The target is ManA, a mannose-6-phosphate isomerase from Nostocales.

Target sequence: MPRVKLEQLSLIKMLWLHLPIQVYPIWGKLLKNTNTHLVEKLIMTPNENNTQSNINELSPHSGTRYWGEVEVIEEGETYRISRLEIKPRHGIKPQIHYHRNEHWVVVSGVAKVTCGEKEILLNRNESTYVPAATLHKVENPGQIPLIILEIQNGEYLGEDDTERPYDLNLVKPVAEGQ

Starting minibinder sequence: MTRREFGIMITRMLIKKFDKHIKKLEAKYGVDGDKLKTDDKKAVEEYQALKEMKKLMEEALKQLLQ

Here is the predicted structure of the unmutated complex.
């Protein structure tokens, strides 16, 4: 079987597969457009507003981590879409969110995902869903950066809605009001 | 999250991204009617493609919201 089809898959196609069938024909026209690379570039570019105040209002979720980087692409009242870049042989420690679910779509590389008691490998163009209140982690077992499109949705997206089991009995955080 | 809610969210994001880039091109080159004021063929082609794609996503959003 020719492997050219796998190299032709795009972020737009991966997003398209998660859409209602009613809009497949319209969205399908983007897949047939020779500008798919432009669309992907625009999707993966963080949302910027060219005023000085807007530069200082970047999401606190964006930033460097020991395992790689998080860039918030788009953010609304009940959702956040981010680009995660996970270094080779690095990963995100296990965590739980109570008020949001997450969809992870692998854009490049391979993800080893633990969700509850399940462990799976996700290749390019594969995805998984993480329900709220479910212990999860993701690792990059490969030799190239793992790029994930993360779609978070819920009624509360605050960073304090993150529980890390290994931190539950450690030093009390320095919190406001304490 | 339903496929409908996901579709609305992503389609709105695309409309916003396309519109922002369209406005960036218009500010850079200026417009004469429906065309960029430039001899840069790549910029002109990109501009027309963005406008077409924005129309597609606006139609998709309309279908999702009905």
């Amino acid at each position: 079987m020719p492997r050219v089809k796998l190299e032709q898959l795009s972020l737009i196609k991966m997003l398209w597969l998660h859409l209602p069938i009613q809009v497949y024909p319209i969205w399908g026209k983007l897949l047939k457009n020779t500008n798919t690379h432009l669309v992907e570039k625009l999707i993966m570019t963080p949302n910027e507003n060219n005023t000085q105040s807007n530069i200082n209002e970047l999401s606190p979720h964006s930033g460097t981590r020991y395992w790689g980087e998080v860039e918030v692409i788009e953010e609304g009242e009940t959702y956040r879409i981010s680009r995660l870049e996970i270094k080779p042989r690095h990963g995100i420690k296990p965590q739980i969110h109570y008020h949001r679910n997450e969809h992870w779509v692998v854009v490049s590389g391979v993800a080893k995902v633990t969700c509850g008691e399940k462990e799976i490998l996700l290749n390019r163009n594969e995805s998984t869903y993480v329900p709220a209140a479910t212990l999860h982690k993701v690792e990059n077992p490969g030799q190239i950066p793992l790029i994930i499109l993360e779609i978070q949705n819920g009624e509360y997206l605050g960073e304090d809605d993150t529980e890390r089991p290994y931190d539950l009995n450690l030093v009390k955080p320095v919190a406001e009001g304490q | 999250m339903t496929r409908r809610e996901f579709g609305i969210m992503i389609t709105r994001m695309l409309i916003k991204k396309f519109d922002k880039h369209i406005k960036k091109l218009e500010a850079k080159y200026g417009v004469d009617g429906d065309k960029l004021k430039t001899d840069d063929k790549k910029a002109v082609e990109e501009y027309q493609a963005l406008k077409e794609m924005k129309k597609l996503m606006e139609e998709a959003l309309k279908q999702l919201l009905q």

All structures and binding effects described here are predicted by computation rather than measured in a laboratory.

Problem: F18Y in the starting binder: keep or toss, going by predicted binding?

Solution: Toss; predicted binding worsens sharply. F18, on the binder's first helix, rests against target V39 and L42, whereas the mutant cannot be placed reliably on the target. Tyrosine adds only a hydroxyl, so this greasy patch probably lacks either the room or a hydrogen-bonding partner for it. The template, meaning the best design so far and the basis for each new mutant, remains the starting sequence.

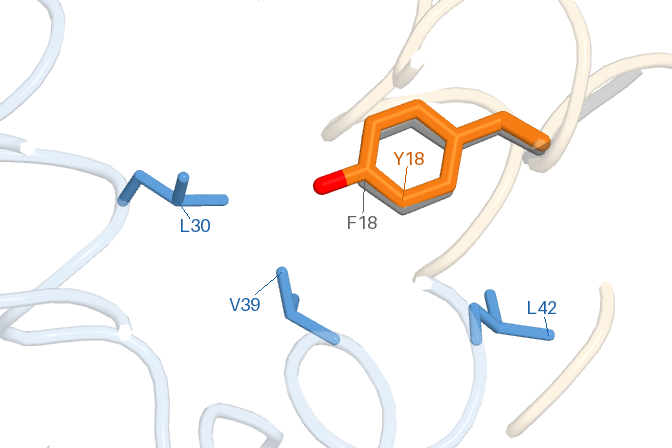
Binder F18Y beside target L30, V39 and L42, with the old side chain in gray, the new one in orange and target residues in blue. These views use one predicted model apiece and draw its polar contacts as dashes; some don't hold up in repeat predictions, and the text doesn't count them.

Problem: True or false: G7A/I10V strengthens predicted binding to the target.

Solution: False; predicted binding gets weaker. On the first helix, binder G7 only grazes target L19 and P20, and alanine makes firmer contact with P20. Valine at position 10 still meets target W27, as isoleucine does. Elsewhere, binder M9 gains target N153, but binder R3 loses its hydrogen bond to the backbone of target H18, and binder A60 and L64 let go of target V23 and P20, respectively. The added methyl may nudge the binder out of position, though the two substitutions are not separated here.

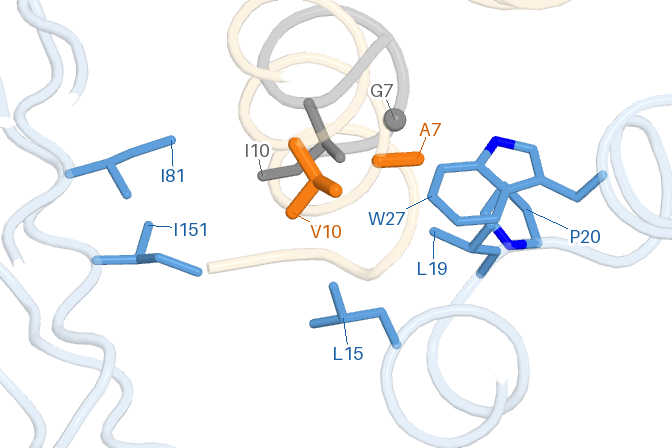
Binder G7A/I10V with target L15, L19, P20, W27, I81 and I151.

Problem: Say what K17Y/M57G does to the modelled interaction with the target.

Solution: It loosens the modelled interaction greatly. Binder K17, on the first helix, lies against target L42 and hydrogen-bonds to the backbone of target T45. Binder M57, on the second helix, covers target W27 and L30. No trustworthy bound arrangement emerges for the mutant. Glycine removes a hydrophobic side chain and tends to destabilize helices, while tyrosine is bulkier and less flexible than lysine, so either could be responsible.

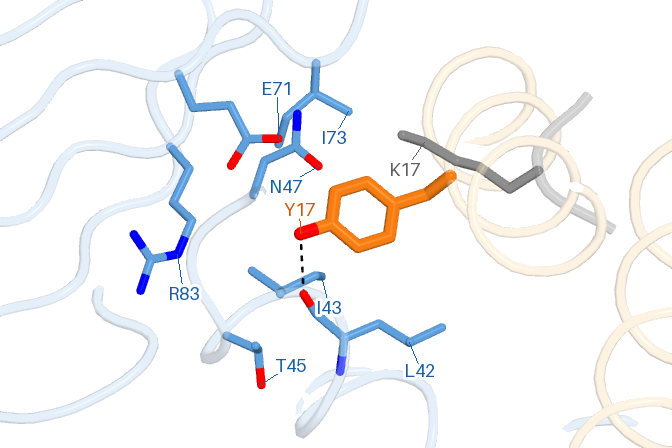
Binder K17Y among target L42, T45, N47, E71 and I73.

Problem: What does A60F do to the computed strength of the complex?

Solution: It is predicted to weaken it severely. Binder A60, on the second helix, tucks its methyl against target V23 and I26. With phenylalanine there, the binder's placement becomes uncertain. The likely reason is that the two surfaces approach too closely to admit an aromatic ring, however hydrophobic the surroundings.

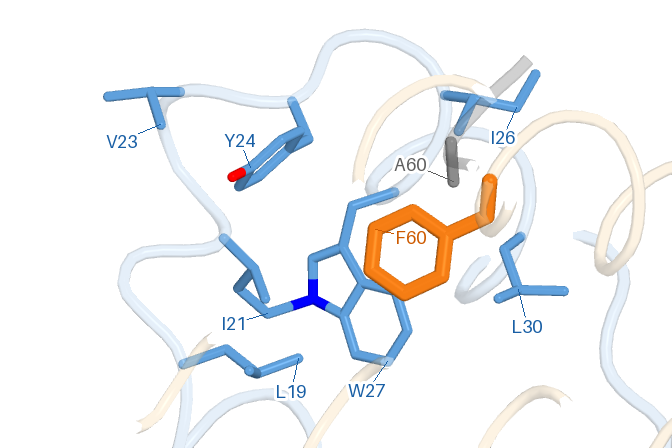
Binder A60F with target V23, Y24, I26 and W27.

Problem: M1I/G7A: keep or toss, as far as predicted binding goes?

Solution: Toss; binding is expected to worsen. Binder M1, in the loop before the first helix, touches target H103 and N153, while binder G7 lies just at the edge of target L19 and P20. The mutant's contacts cannot be assigned with confidence. G7A again appears in a losing mutant, which makes it a suspect, but branched isoleucine may also fit less well than flexible methionine.

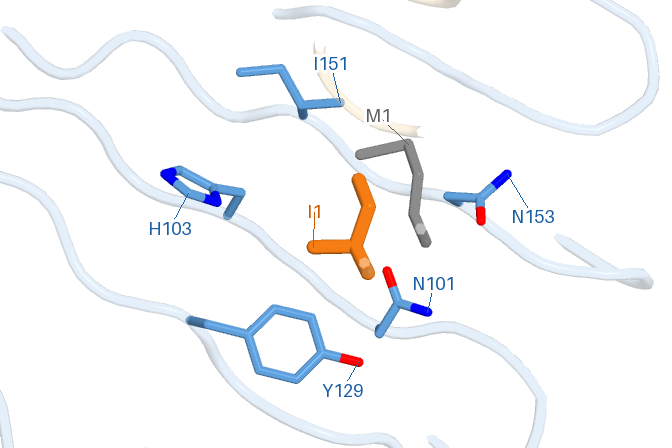
Binder M1I near target H103, Y129, I151 and N153.

Problem: True or false: M1F/L64V is predicted to strengthen binding to the target.

Solution: False; predicted binding gets much weaker. These substitutions affect opposite ends of the binder's sequence: M1 leans on target H103 and N153, and L64, late in the second helix, on target P20 and V23. The mutant settles into no dependable position. A rigid ring may crowd the first site, or valine may fall short of the second.

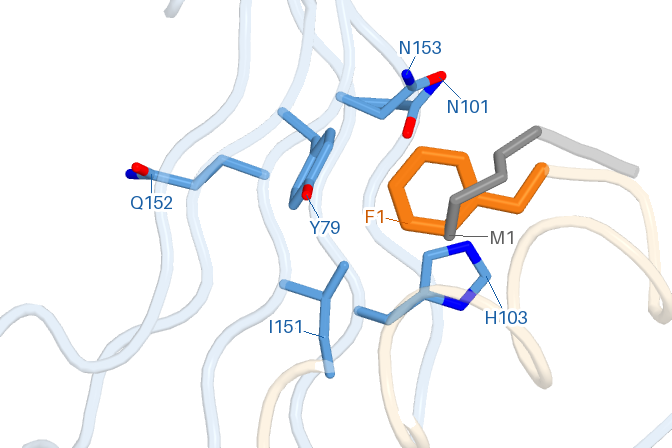
Binder M1F near target Y79, H103, I151 and N153.

Problem: Say what R3I does to the predicted interaction with the target.

Solution: It loosens the predicted interaction. Binder R3, at the start of the first helix, hydrogen-bonds to the backbone of target L17, H18 and L19 and lies along target H18, L19 and P20. How the mutant sits is unclear, but an isoleucine side chain cannot donate hydrogen bonds. Losing that polar anchor is the probable cost.

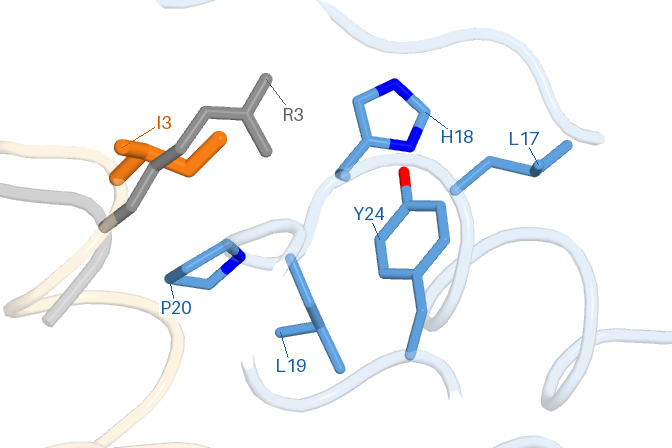
Binder R3I with target L17, H18, L19, P20 and Y24.

Problem: What does G7L/L56I do to the modelled strength of the complex?

Solution: It weakens the modelled complex greatly. Binder G7 skims target L19 and P20, and binder L56, on the second helix, presses against target I26 and K29. The mutant yields no reliable complex to inspect. Leucine may be too large for the space beside the glycine, while isoleucine branches closer to the backbone than leucine and may disturb the fit at position 56.

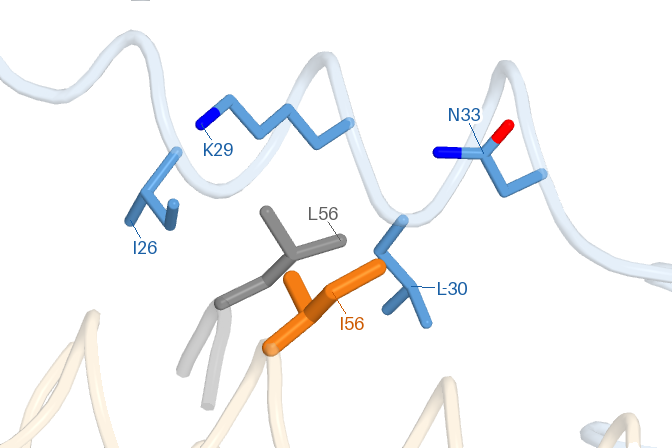
Binder L56I beside target I26, K29, L30 and N33.

Problem: F6L/E59L: keep or toss, judging by computed binding?

Solution: Toss; computed binding worsens. Binder F6, on the first helix, nestles among target L15, H18, L19 and I151, and binder E59, on the second, touches target I26. The mutant's own placement is doubtful. Leucine plausibly underfills the hollow that the aromatic ring occupies, although the change at position 59 may contribute too.

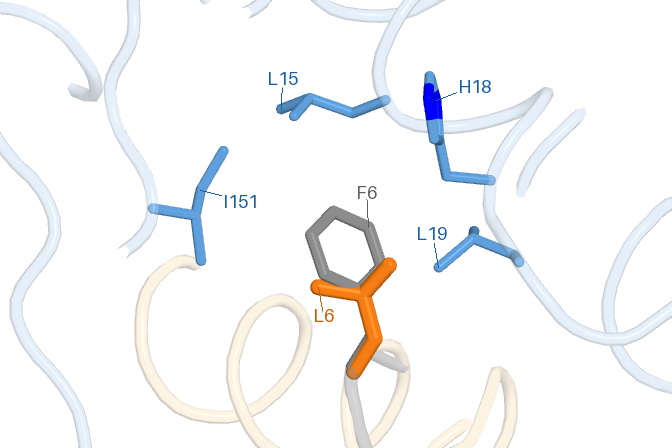
Binder F6L, laid onto the template's pose, with target L15, H18, L19 and I151.

Problem: True or false: A60S/Q63V strengthens modelled binding to the target.

Solution: True, modelled binding improves, and this mutant becomes the template. On the second helix, binder A60 touches target V23 and I26; serine retains I26 and adds a hydrogen bond to target W27. Binder Q63 lies against target I26, whereas valine meets target Q22 and V23. Elsewhere, the backbone of binder M1 gains a hydrogen bond to target Y129, and target I151 trades binder F6 for binder I10. Serine seems small enough to fit where phenylalanine may not, and valine suits a hydrophobic neighbour, but neither can be credited alone.

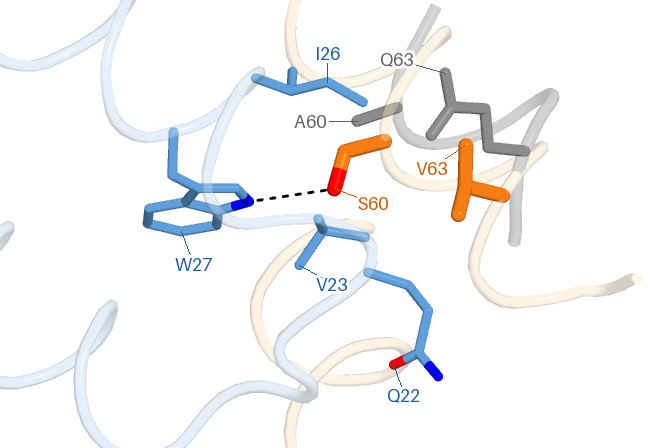
Binder A60S/Q63V with target Q22, V23, I26 and W27.

Problem: Say what M9A does to the computed interaction with the target.

Solution: It tightens the computed interaction, so M9A joins the template. Binder M9, on the first helix, reaches the target's strands at Y79, I151 and N153; alanine sits against target Y79 and I81. Binder M13 now reaches target L149, and binder K17 hydrogen-bonds to the backbone of target L42. Some contacts lapse, including that of binder L14 with target I43. A shorter side chain may let the helix settle more comfortably against the strands.

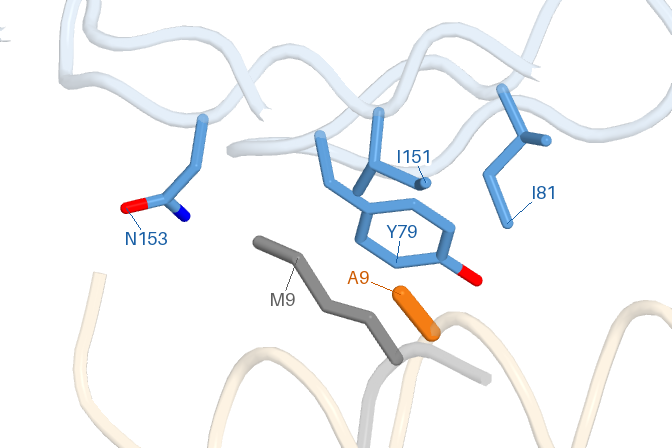
Binder M9A facing target Y79, I81, I151 and N153.

Problem: What does R3Q/M13L do to the predicted strength of the complex?

Solution: It weakens the predicted complex. Glutamine at binder position 3 still touches target L19 and P20, but lacks arginine's hydrogen bonds to the backbone of target L17 and L19. Further along the first helix, binder M13 spans target I43, I73, E74, I81 and L149, of which leucine retains only I73 and I81. Both replacements are shorter, so lost reach at either site could explain the result.

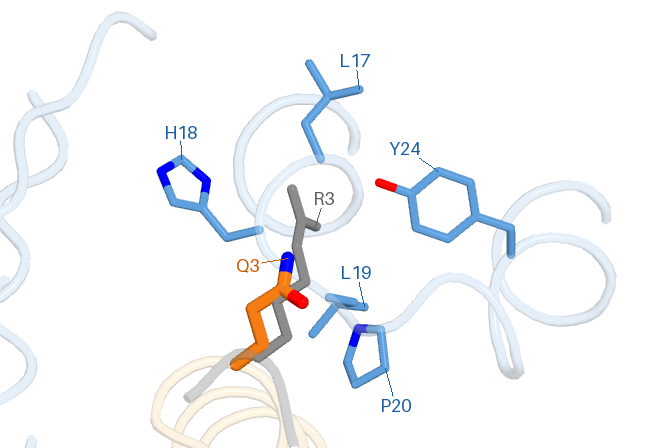
Binder R3Q with target L17, H18, L19, P20 and Y24.

Problem: R4V/L14Y: keep or toss, in terms of expected binding?

Solution: Toss; expected binding worsens. Both first-helix positions actually gain contacts. Valine rests on target P20, which binder R4 only brushes, and tyrosine adds target L15, V39 and I43 to the W27 contact of binder L14. However, binder K17 loses its hold on target L42, and binder F6 parts from target H103. The contacts do not clearly explain the outcome, though burying a bulky, hydroxyl-tipped ring among nonpolar residues may be costly.

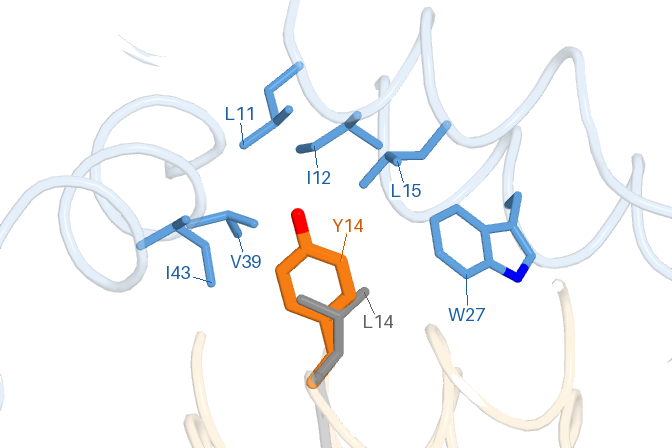
Binder L14Y among target L15, W27, V39 and I43.

Problem: True or false: L64F strengthens computed binding to the target.

Solution: False; computed binding gets weaker. Phenylalanine meets target P20 and V23 just as leucine does, so the larger ring finds no new partner. Meanwhile, binder V63 loses target Q22, binder F6 loses target H103, and binder K17 no longer lies against target L42. Accommodating the ring may shift the binder enough to disturb distant contacts.

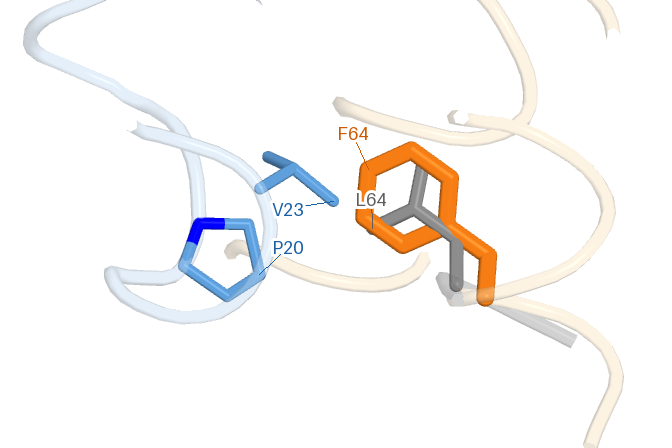
Binder L64F beside target P20 and V23.

Problem: Say what I10V/K20E does to the modelled interaction with the target.

Solution: It tightens the modelled interaction, and both first-helix substitutions enter the template. Binder I10 touches target L15, W27 and I151, while valine here retains only W27. Binder position 20 just skirts target N47 with either side chain. Binder E59 regains target I26, and binder K17 loses a hydrogen bond to target N47. These contacts do not account for the gain. Since I10V also appears in the losing G7A/I10V mutant, its own effect is unresolved.

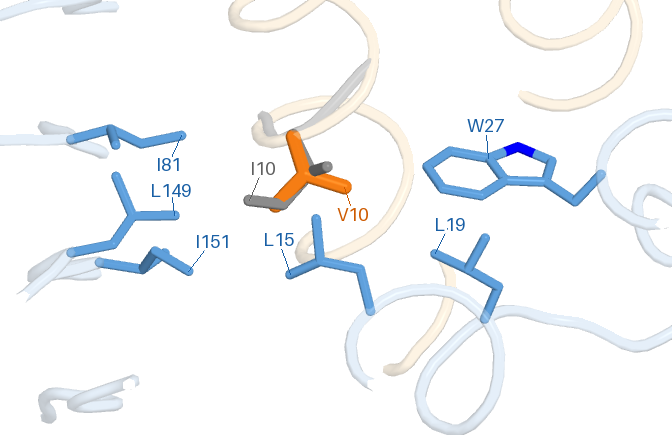
Binder I10V with target L15, L19, W27, I81, L149 and I151.

Problem: What does K24H/E52S do to the expected strength of the complex?

Solution: Nothing notable is predicted, and the template stays as it is. Binder K24, on the first helix, and E52, on the second, make only glancing contact with target N50 and N33, respectively. Neither replacement touches the target consistently. The salt bridge between binder K16 and target E74 also disappears, suggesting that it is not decisive here.

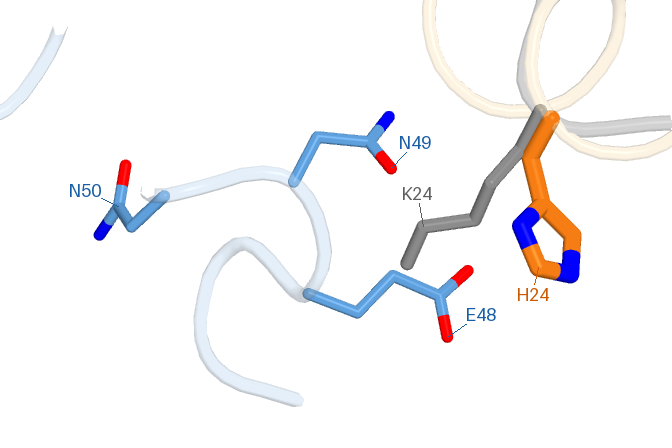
Binder K24H near target E48, N49 and N50.

Problem: R12A: keep or toss, going by predicted binding?

Solution: Keep; predicted binding improves, and R12A joins the template. On the first helix, binder R12 lies against target E74 without forming a salt bridge, and alanine preserves that contact. Binder M1, E5 and M53 pick up target E102, N153 and N35, respectively, while binder A49 loses target N35 and binder M53 loses target N33. Perhaps a small, helix-favoring residue does the same job without the cost of immobilizing a long side chain.

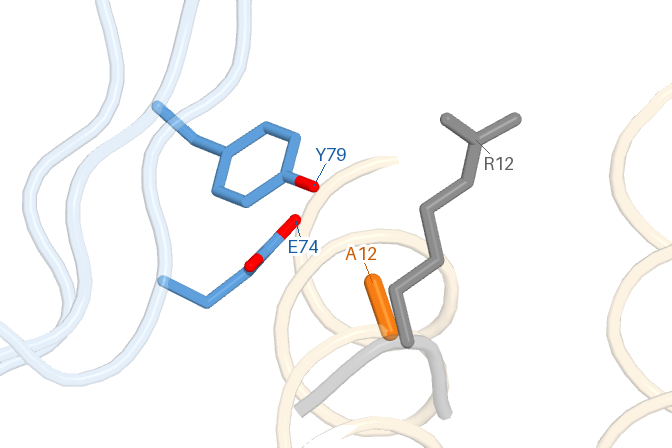
Binder R12A beside target E74 and Y79.

The best design overall carries M9A/I10V/R12A/K20E/A60S/Q63V. It is predicted to bind far better than the starting design, and its interface is modelled with confidence.

Final sequence: MTRREFGIAVTAMLIKKFDEHIKKLEAKYGVDGDKLKTDDKKAVEEYQALKEMKKLMEESLKVLLQ

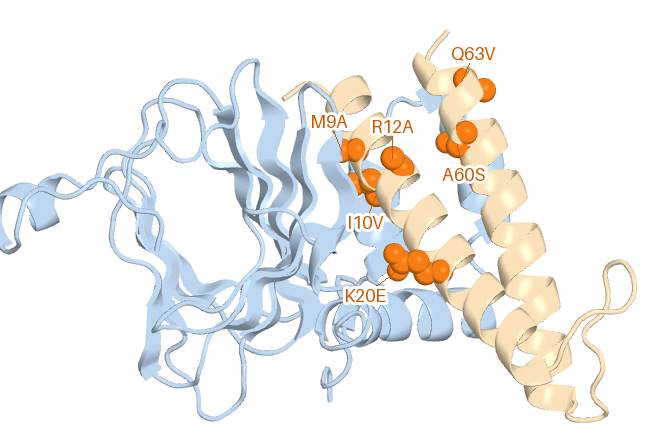
The whole final complex, with the target in pale blue, the binder in pale orange and the side chains that differ from the start as orange spheres.

For this target, the predictions favor two helices presenting a closely fitted, largely hydrophobic face. On the binder's first helix, aromatic F6 sits among target L15, H18 and L19; aliphatic V10 and L14 meet target W27; flexible M13 reaches target I43, I73, I81 and L149; and F18 covers target V39 and L42. On the second, binder M53 and M57 cover target L30 and its neighbours, while binder V63 and L64 flank target V23. Several of these positions are changed only in pairs or not at all, so their individual preferences are inferred.

The predictions also favor arginine at binder position 3, where it can hydrogen-bond to the target's backbone, and alanine at binder positions 9 and 12, facing the target's strands. Binder position 60 appears to need a small side chain, with serine, accompanied by valine at 63, offering a hydrogen bond to target W27.

What the predictions discourage is extra bulk or a mismatch in polarity: phenylalanine at binder position 60 or 64, tyrosine at 18, and isoleucine at 3. On the less direct evidence of paired substitutions, they also argue against enlarging binder G7 or L14 and against trimming binder F6, M13 or M57.